# A nanobody against a MerR family transcriptional regulator

## The starting design and how it sits

The starting design is a nanobody (VHH) set against a mostly helical surface of a MerR family DNA-binding transcriptional regulator from the FCB group of bacteria. All structures here are predictions, and every effect on binding is computed from them rather than measured. Residues are numbered sequentially along each chain, not by an antibody scheme.

Target sequence, possibly one domain of the protein: MPEFKINRVYYSISEVSKLTGVEPYVLRYWETEFEQLKPSKNKAGNRIYTNRDIKIIMMIKRLLRDEGYTIEGAKKVLRNYNPDEDPTDITIEDGKVKLSKISDPELRQDLIEIKKILELILSKL

Starting nanobody: DVQLVESGGGSVQAGGSLRLSCAASGRTSILKAMAWFRQAPGKEREFVVAIFLSNGFTSYADSVKGRFTISVDNAKDTVYLQMNSLKPEDTAVYYCAANRTVYAEGDDMDYWGLGTQVTVSS

Predicted structure:
């Protein structure tokens, strides 16, 4: 049964730092404080980040930089944050991460429905 | 307000050691992280090492890992940088820096010292 591969993007700590503006030594520290930020490591022991990890990093950055939360306050907010349920889309513009919402709720719902149908078709192959 | 004063710079031969100190004074209780940066002539300022004061977590630039060690004496609000196996490319002005937050972008730190010169001759 051929599996239809979705293009997955993995990022190095250097790439994440460039995209998010968060220094590598800060990203490593955030791993020690925020349970949701647990990037995998490759065979060489280097961190690999996913789009899910980038959403978490951008949320931490927003809470700490923009909204003035303490570490403990940010931890509480993150316990209730599910990046998989976040309608915010991640795009890359001019080498920087952009977070955007699909502004038309009906269109967004239609896209979710289309995605579910495509995933079901793939599973029956 | 917070003031940072570096000391311990000087000249050494390659393979030698130096120990830098950074004394923080004033409202030091607001500090969350302290770091060392360095700048060689004609180059941009670069990260060397940071320590996060809440849990003691440290992170080093790859170029100094295994040769440099950061430590802190919270009772005196002093941070130390032990530099071993020094190389000519370590020649720079070394700056102590500190932040009130645990977020940093580039070298945008809240407080900076005036720097101390380190010269490593071949």
């Amino acid at each position: 049964m051929p599996e239809f591969k979705i293009n997955r993007v993995y990022y190095s700590i250097s790439e994440v730092s460039k995209l998010t503006g968060v220094e590598p030594y800060v990203l490593r520290y955030w791993e020690t404080e925020f349970e949701q930020l647990k990037p995998s490591k490759n065979k060489a022991g280097n961190r690999i980040y996913t789009n899910r990890d980038i959403k978490i990093i951008m949320m931490i950055k927003r809470l700490l930089r923009d909204e003035g939360y303490t570490i403990e306050g940010a931890k509480k907010v993150l316990r209730n944050y599910n990046p998989d349920e976040d309608p915010t889309d991640i795009t890359i513009e001019d080498g920087k991460v952009k977070l955007s919402k699909i502004s038309d709720p009906e269109l967004r719902q239609d896209l979710i429905e289309i995605k579910k149908i495509l995933e079901l078709i793939l599973s029956k192959l | 307000d917070v003031q940072l004063v570096e000391s311990g710079g000087g000249s050494v031969q390659a393979g030698g050691s130096l120990r830098l100190s950074c004394a923080a004074s004033g409202r030091t209780s607001i500090l969350k992280a302290m770091a060392w940066f360095r700048q060689a002539p004609g180059k941009e300022r670069e990260f060397v090492v940071a320590i996060f004061l809440s849990n003691g977590f440290t992170s080093y630039a790859d170029s100094v890992k295994g040769r440099f060690t950061i430590s802190v004496d919270n009772a005196k609000d002093t941070v130390y940088l032990q530099m071993n196996s020094l190389k000519p490319e370590d020649t720079a002005v070394y700056y102590c820096a500190a932040n009130r937050t645990v977020y940093a972008e580039g070298d945008d730190m809240d407080y900076w010292g005036l720097g101390t010169q380190v010269t490593v001759s071949s």

The binder's CDR2 covers a target helix. Ala50, Ser59 and the framework residue Phe47 gather around the target's Tyr25, while Phe52 and Phe57 lie along the helix and both meet its Tyr29. The binder's Ser54 and Asn55 hydrogen-bond to the target's Tyr29 and Thr32, respectively.

In CDR3, Val102 touches the target's Tyr29 and Ile71, and Tyr103 rests against its Val22, Trp30, Lys61 and Arg65. The binder's Ala104, Glu105 and Gly106 follow the target loop from Gly21 to Glu23, with the backbones of Ala104 and Gly106 hydrogen-bonded to Glu23.

Each mutant is made from the best design so far, the incumbent, and compared with it.

## CDR2 on the helix, CDR3 at the loop

F52I is predicted to bind far worse than the starting design. The binder's Phe52 spans the target's Tyr25, Val26 and Tyr29, and with isoleucine the complex cannot be modelled reliably. Isoleucine is still hydrophobic, but its branched shape is probably a poor substitute for a flat ring beside the tyrosines.

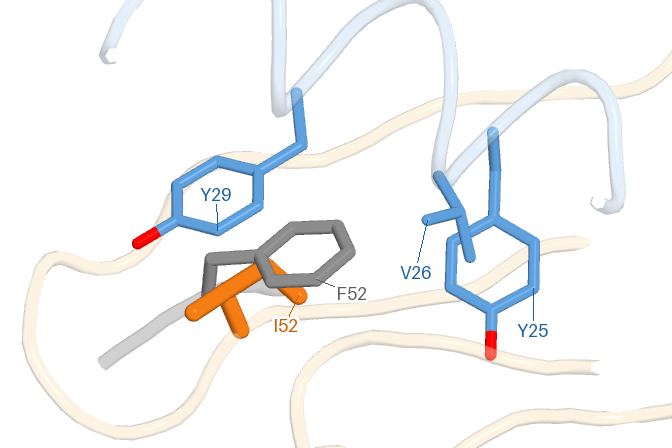
F52I beside the target's Tyr25, Val26 and Tyr29, with the old side chain in gray, the new one in orange and target residues in blue. The close-ups each come from a single predicted structure, whose polar contacts are dashed; the discussion ignores those that don't recur across predictions.

E105Y is expected to help. Glutamate at this CDR3 position touches the target's Gly21 and forms a salt bridge with Arg65. Tyrosine gives up the bridge but lies along Gly21, Val22 and Glu23, and the binder's Tyr103 gains a hydrogen bond to the Gly21 backbone. Broader coverage of the loop appears to be worth more than the charge pair. This mutant becomes the incumbent.

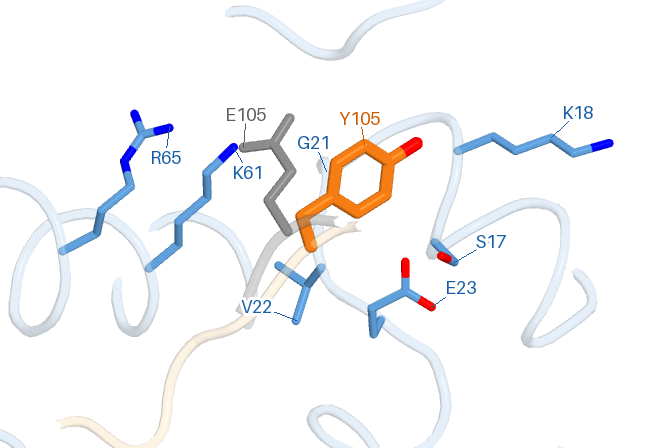
E105Y with the target's Gly21, Val22, Glu23 and Arg65.

With N55S, predicted binding is sharply reduced. In the incumbent, Asn55 of CDR2 hydrogen-bonds to the target's Thr32 and Glu33, while the serine mutant has no dependable placement. Serine is polar too, but may be too short to bridge these residues as the amide does.

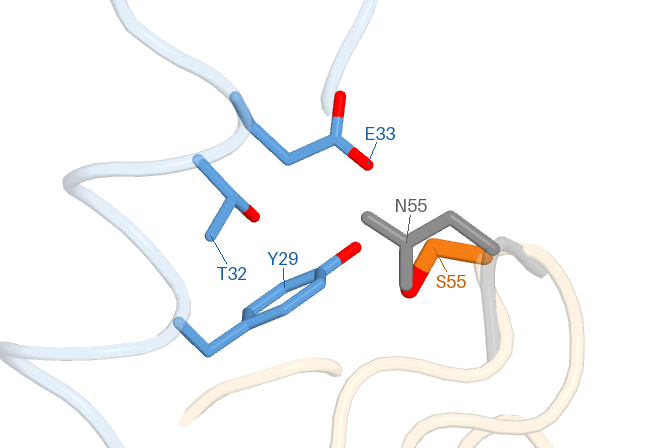
N55S laid onto the earlier design's pose, near the target's Tyr29, Thr32 and Glu33.

F57L is expected to hurt badly. The ring of CDR2's Phe57 lies against the target's Arg28, Tyr29 and Thr32, and with leucine the binder's position becomes uncertain. A smaller aliphatic group probably cannot cover the same stretch of helix.

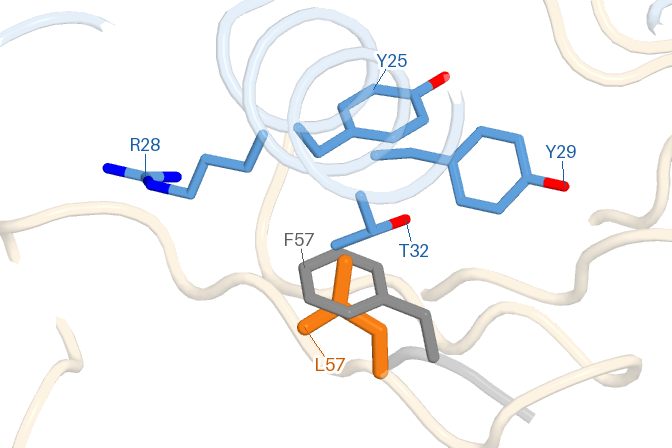
F57L with the target's Tyr25, Arg28, Tyr29 and Thr32.

F57E is also predicted to bind far worse. Glutamate could in principle pair with the target's Arg28, but no convincing complex emerges. Taken with the leucine result, this suggests that the surface formed by Arg28, Tyr29 and Thr32 suits a broad ring.

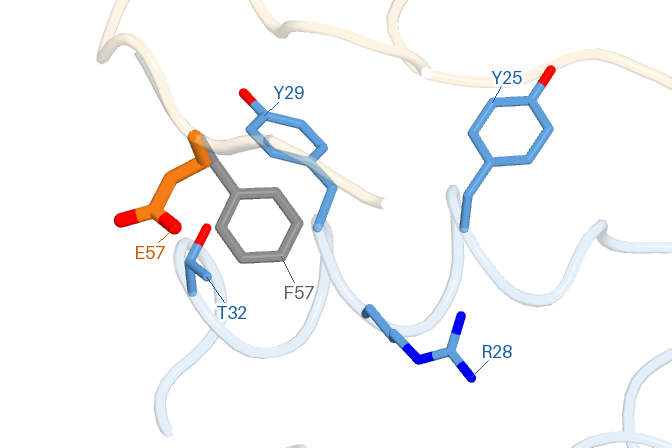
F57E laid onto the earlier design's pose, beside the target's Tyr25, Arg28, Tyr29 and Thr32.

Y103R greatly reduces predicted binding. Tyr103 in CDR3 sits against the target's Val22, Trp30, Lys61 and Arg65 and hydrogen-bonds to the Gly21 backbone. Arginine removes the ring and would bring a positive charge close to Lys61 and Arg65, either of which may explain why the mutant cannot be placed with confidence.

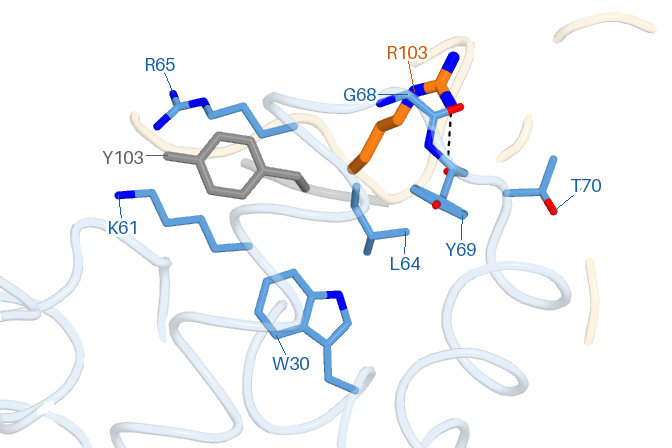
Y103R among the target's Trp30, Lys61, Leu64 and Arg65.

## The Gly21 loop and the helix from Tyr25 to Glu33

Y105N is predicted to bind much worse. Where the binder's tyrosine covers the target's Gly21, Val22 and Glu23, asparagine only grazes that loop, Lys61 and Arg65. The neighbouring Tyr103 picks up the target's Leu64 but loses its hydrogen bond to Gly21 and its packing against Val22 and Lys61. The cost therefore seems to spread beyond the mutated residue.

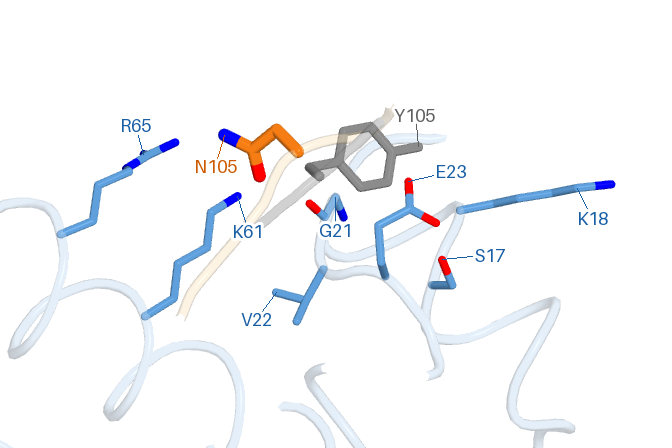
Y105N with the target's Gly21, Val22, Glu23, Lys61 and Arg65.

Predicted binding falls steeply with F52L. No trustworthy arrangement replaces the one in which CDR2's phenylalanine meets the target's Tyr25, Val26 and Tyr29. Leucine branches further from the backbone than isoleucine yet also fares badly, which points to the missing ring as the likely cause.

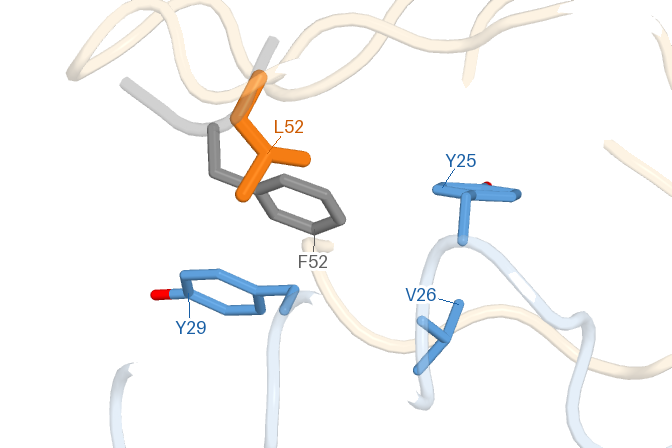
F52L against the target's Tyr25, Val26 and Tyr29.

F52H and Y105N together are expected to hurt severely. The pair puts a smaller, more polar ring at the position facing the target's Tyr25, Val26 and Tyr29, and removes the tyrosine that covers the Gly21 loop. The modelled complex is too uncertain to read contacts from. Since Y105N is very damaging alone, the histidine's share is unknown.

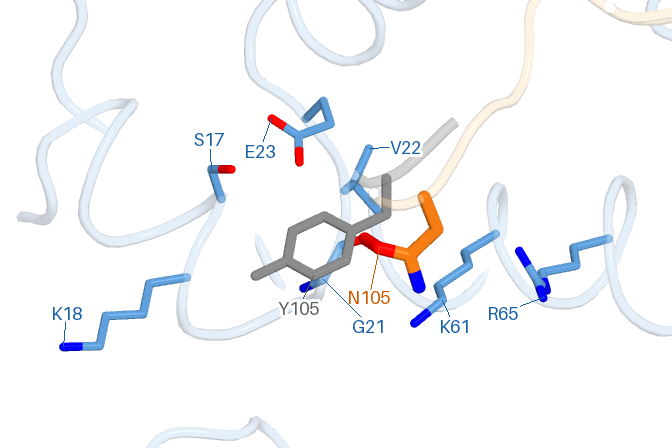
The Y105N mutation of the double mutant, near the target's Gly21, Val22 and Glu23.

S59Q leaves predicted binding far below the incumbent's. Ser59 of CDR2 tucks against the target's Tyr25 and, in the incumbent, hydrogen-bonds to Arg28. The glutamine mutant finds no reliable fit, perhaps because the longer side chain crowds that space.

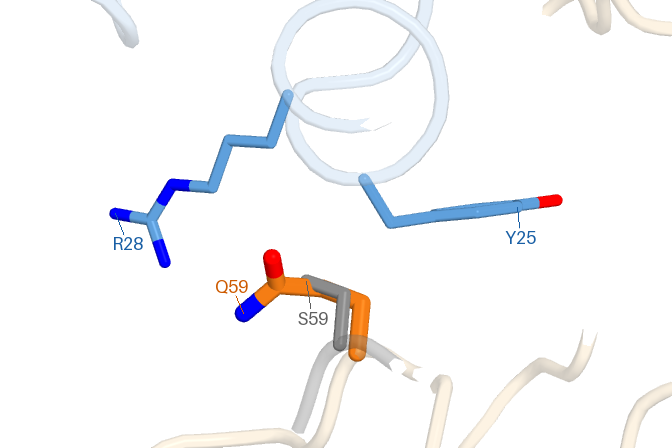
S59Q beside the target's Tyr25 and Arg28.

N55I is predicted to bind far worse. Isoleucine's side chain cannot make the hydrogen bonds that the binder's Asn55 offers to the target's Thr32 and Glu33, and the mutant has no well-defined binding mode. With the serine result, this suggests that both polarity and reach matter here.

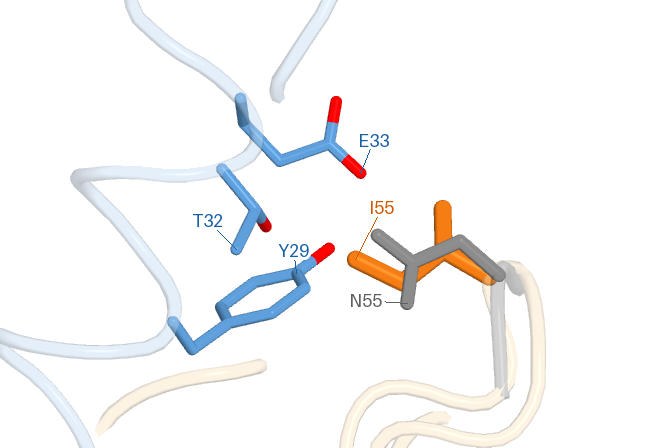
N55I laid onto the earlier design's pose, with the target's Tyr29, Thr32 and Glu33.

A large loss in predicted binding follows F52R. It swaps the CDR2 ring lying on the target's Tyr25, Val26 and Tyr29 for a flexible, charged chain, and no credible complex results. Arginine can stack on tyrosines, but apparently does not reproduce phenylalanine's fit to this largely nonpolar patch.

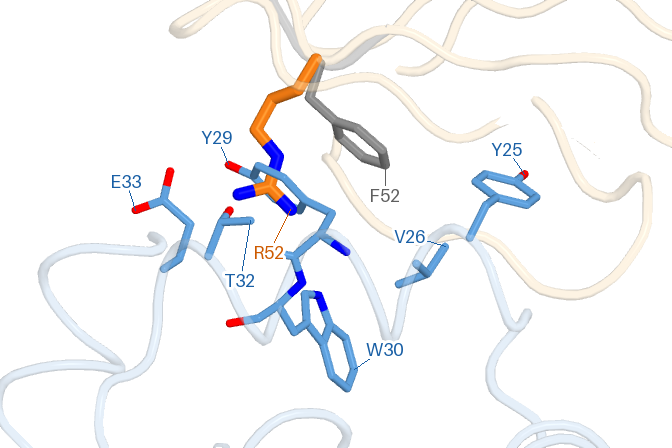
F52R laid onto the earlier design's pose, near the target's Tyr25, Val26, Tyr29 and Trp30.

S59T is expected to hurt greatly. Threonine keeps the contact with the target's Tyr25 but, despite its hydroxyl, loses the hydrogen bond to Arg28. Over in CDR3, Tyr103 gains the target's Leu64 while losing its Gly21 hydrogen bond and its contacts with Val22 and Lys61. As with glutamine, extra bulk may be the problem, with even a methyl group shifting how the binder sits. The incumbent still carries E105Y alone.

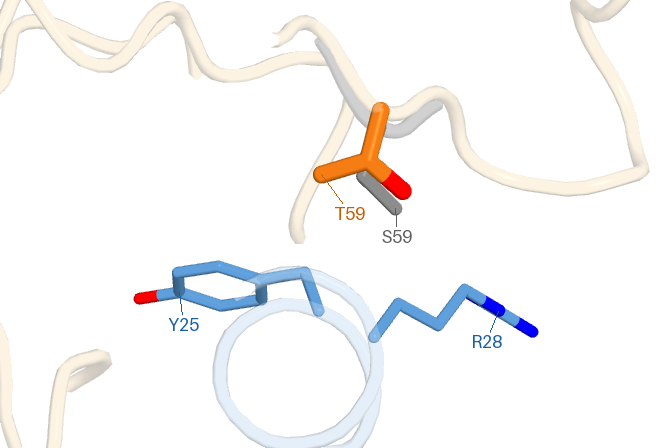
S59T beside the target's Tyr25 and Arg28.

## Along CDR3 and around the target's Ile71

M109Y improves predicted binding. Methionine at this CDR3 position only brushes the target's Tyr25, whereas tyrosine hydrogen-bonds to it. The gain plausibly comes from adding a polar partner for a residue that the binder already packs against. M109Y joins E105Y in the incumbent.

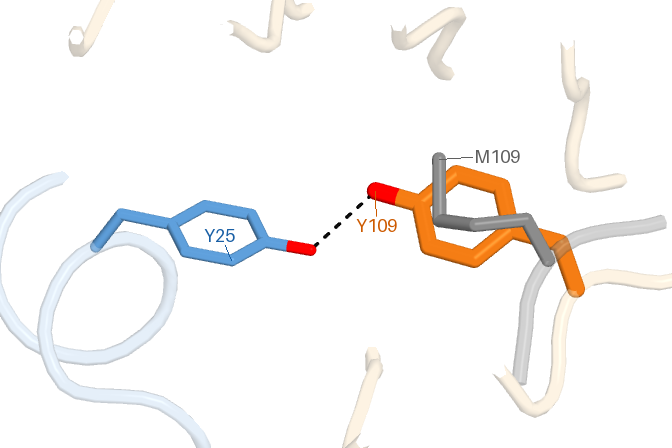
M109Y next to the target's Tyr25.

The double mutant V102H and D107L is predicted to bind better. Both positions are in CDR3. His102 keeps valine's packing against the target's Leu64 and Ile71 and its backbone hydrogen bond to Trp30, and it hydrogen-bonds to Tyr29 where valine simply packs. Position 107 has no lasting target contact as aspartate or leucine, and the binder's Ala104 gains contact with the target's Tyr25. The histidine's new bond is a plausible contributor, but neither mutation is tested alone, so the credit cannot be assigned. Both are carried forward.

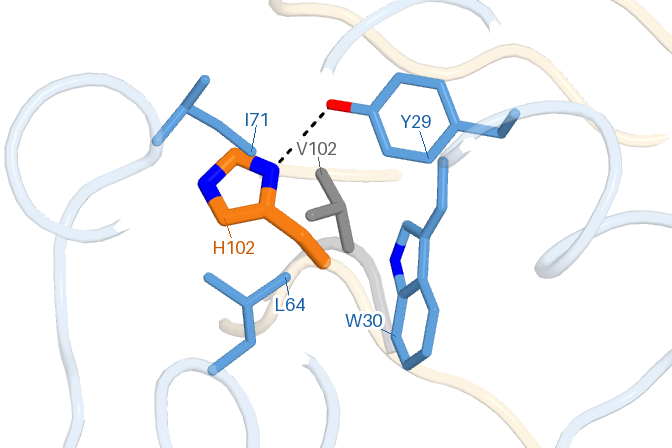
V102H with the target's Tyr29, Trp30, Leu64 and Ile71.

With S54L, predicted binding is essentially unchanged. The incumbent's Ser54, in CDR2, hydrogen-bonds to the target's Tyr29 and Glu33, while leucine leans on Ile71 instead. The binder's His102 also gains packing against Tyr29 and loses it against Leu64. The new nonpolar contact seems roughly to offset the lost hydrogen bonds, and the incumbent keeps serine.

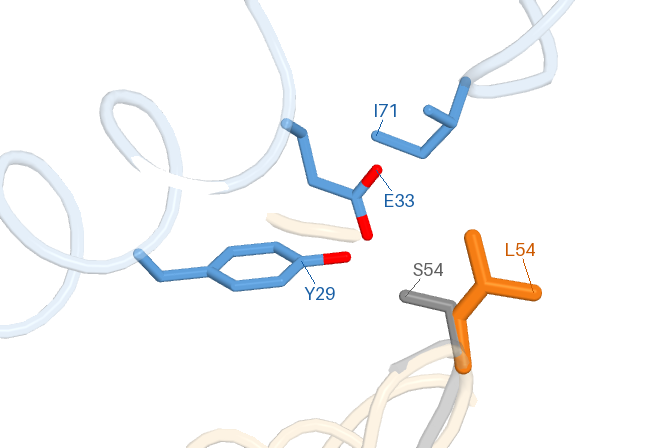
S54L near the target's Tyr29, Glu33 and Ile71.

Y105S is expected to hurt substantially. Serine merely skims the target's Gly21 and Glu23, in place of tyrosine's contact along the loop, and the binder's Ala104 loses its backbone-to-backbone hydrogen bond with Glu23. Like asparagine, serine is probably too small to keep this part of CDR3 seated.

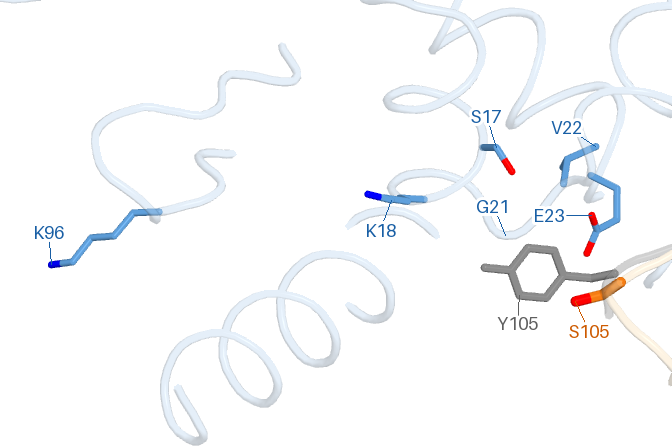
Y105S with the target's Gly21, Val22, Glu23 and Lys96.

Y103F is predicted to bind about as well as the incumbent. Phenylalanine preserves the CDR3 ring's contacts with the target's Val22, Trp30, Lys61 and Arg65, and rests against Gly21 instead of hydrogen-bonding to it. Set beside Y103R, this suggests that the ring matters and the hydroxyl is dispensable. The incumbent keeps tyrosine.

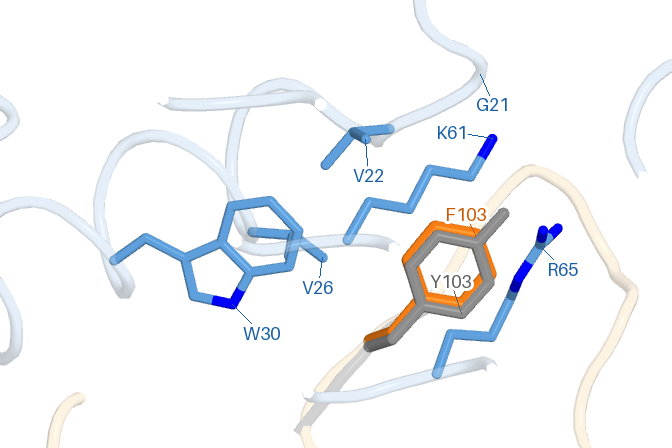
Y103F among the target's Gly21, Val22, Val26, Trp30, Lys61 and Arg65.

## The whole interface

The best design overall carries E105Y, M109Y, V102H and D107L. It is predicted to bind far better than the starting design, and its interface is modelled with confidence.

Final nanobody: DVQLVESGGGSVQAGGSLRLSCAASGRTSILKAMAWFRQAPGKEREFVVAIFLSNGFTSYADSVKGRFTISVDNAKDTVYLQMNSLKPEDTAVYYCAANRTHYAYGLDYDYWGLGTQVTVSS

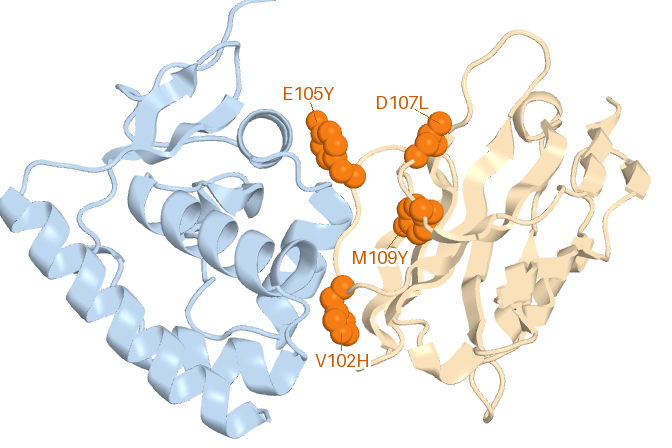
The final complex, with the target in pale blue, the binder in pale orange and side chains that differ from the start as orange spheres.

On the target helix, the predictions favor phenylalanine at binder positions 52 and 57, flanked by closely fitted polar residues: Asn55 for the target's Thr32 and Glu33, and a small Ser59 for its Tyr25 and Arg28. Binder position 54 is more forgiving and accepts serine or leucine.

In CDR3, they favor tyrosine or phenylalanine at 103, a tyrosine at 105 to cover the target's Gly21 loop, and a tyrosine at 109 to hydrogen-bond to the target's Tyr25. His102 and Leu107 are favored as a pair, and the backbone bonds from Ala104 and Gly106 to the target's Glu23 look worth preserving.

The predictions argue against aliphatic or charged replacements for the rings at binder positions 52 and 57, arginine at 103, small polar residues at 105, a shorter or nonpolar side chain at 55, and added bulk at 59.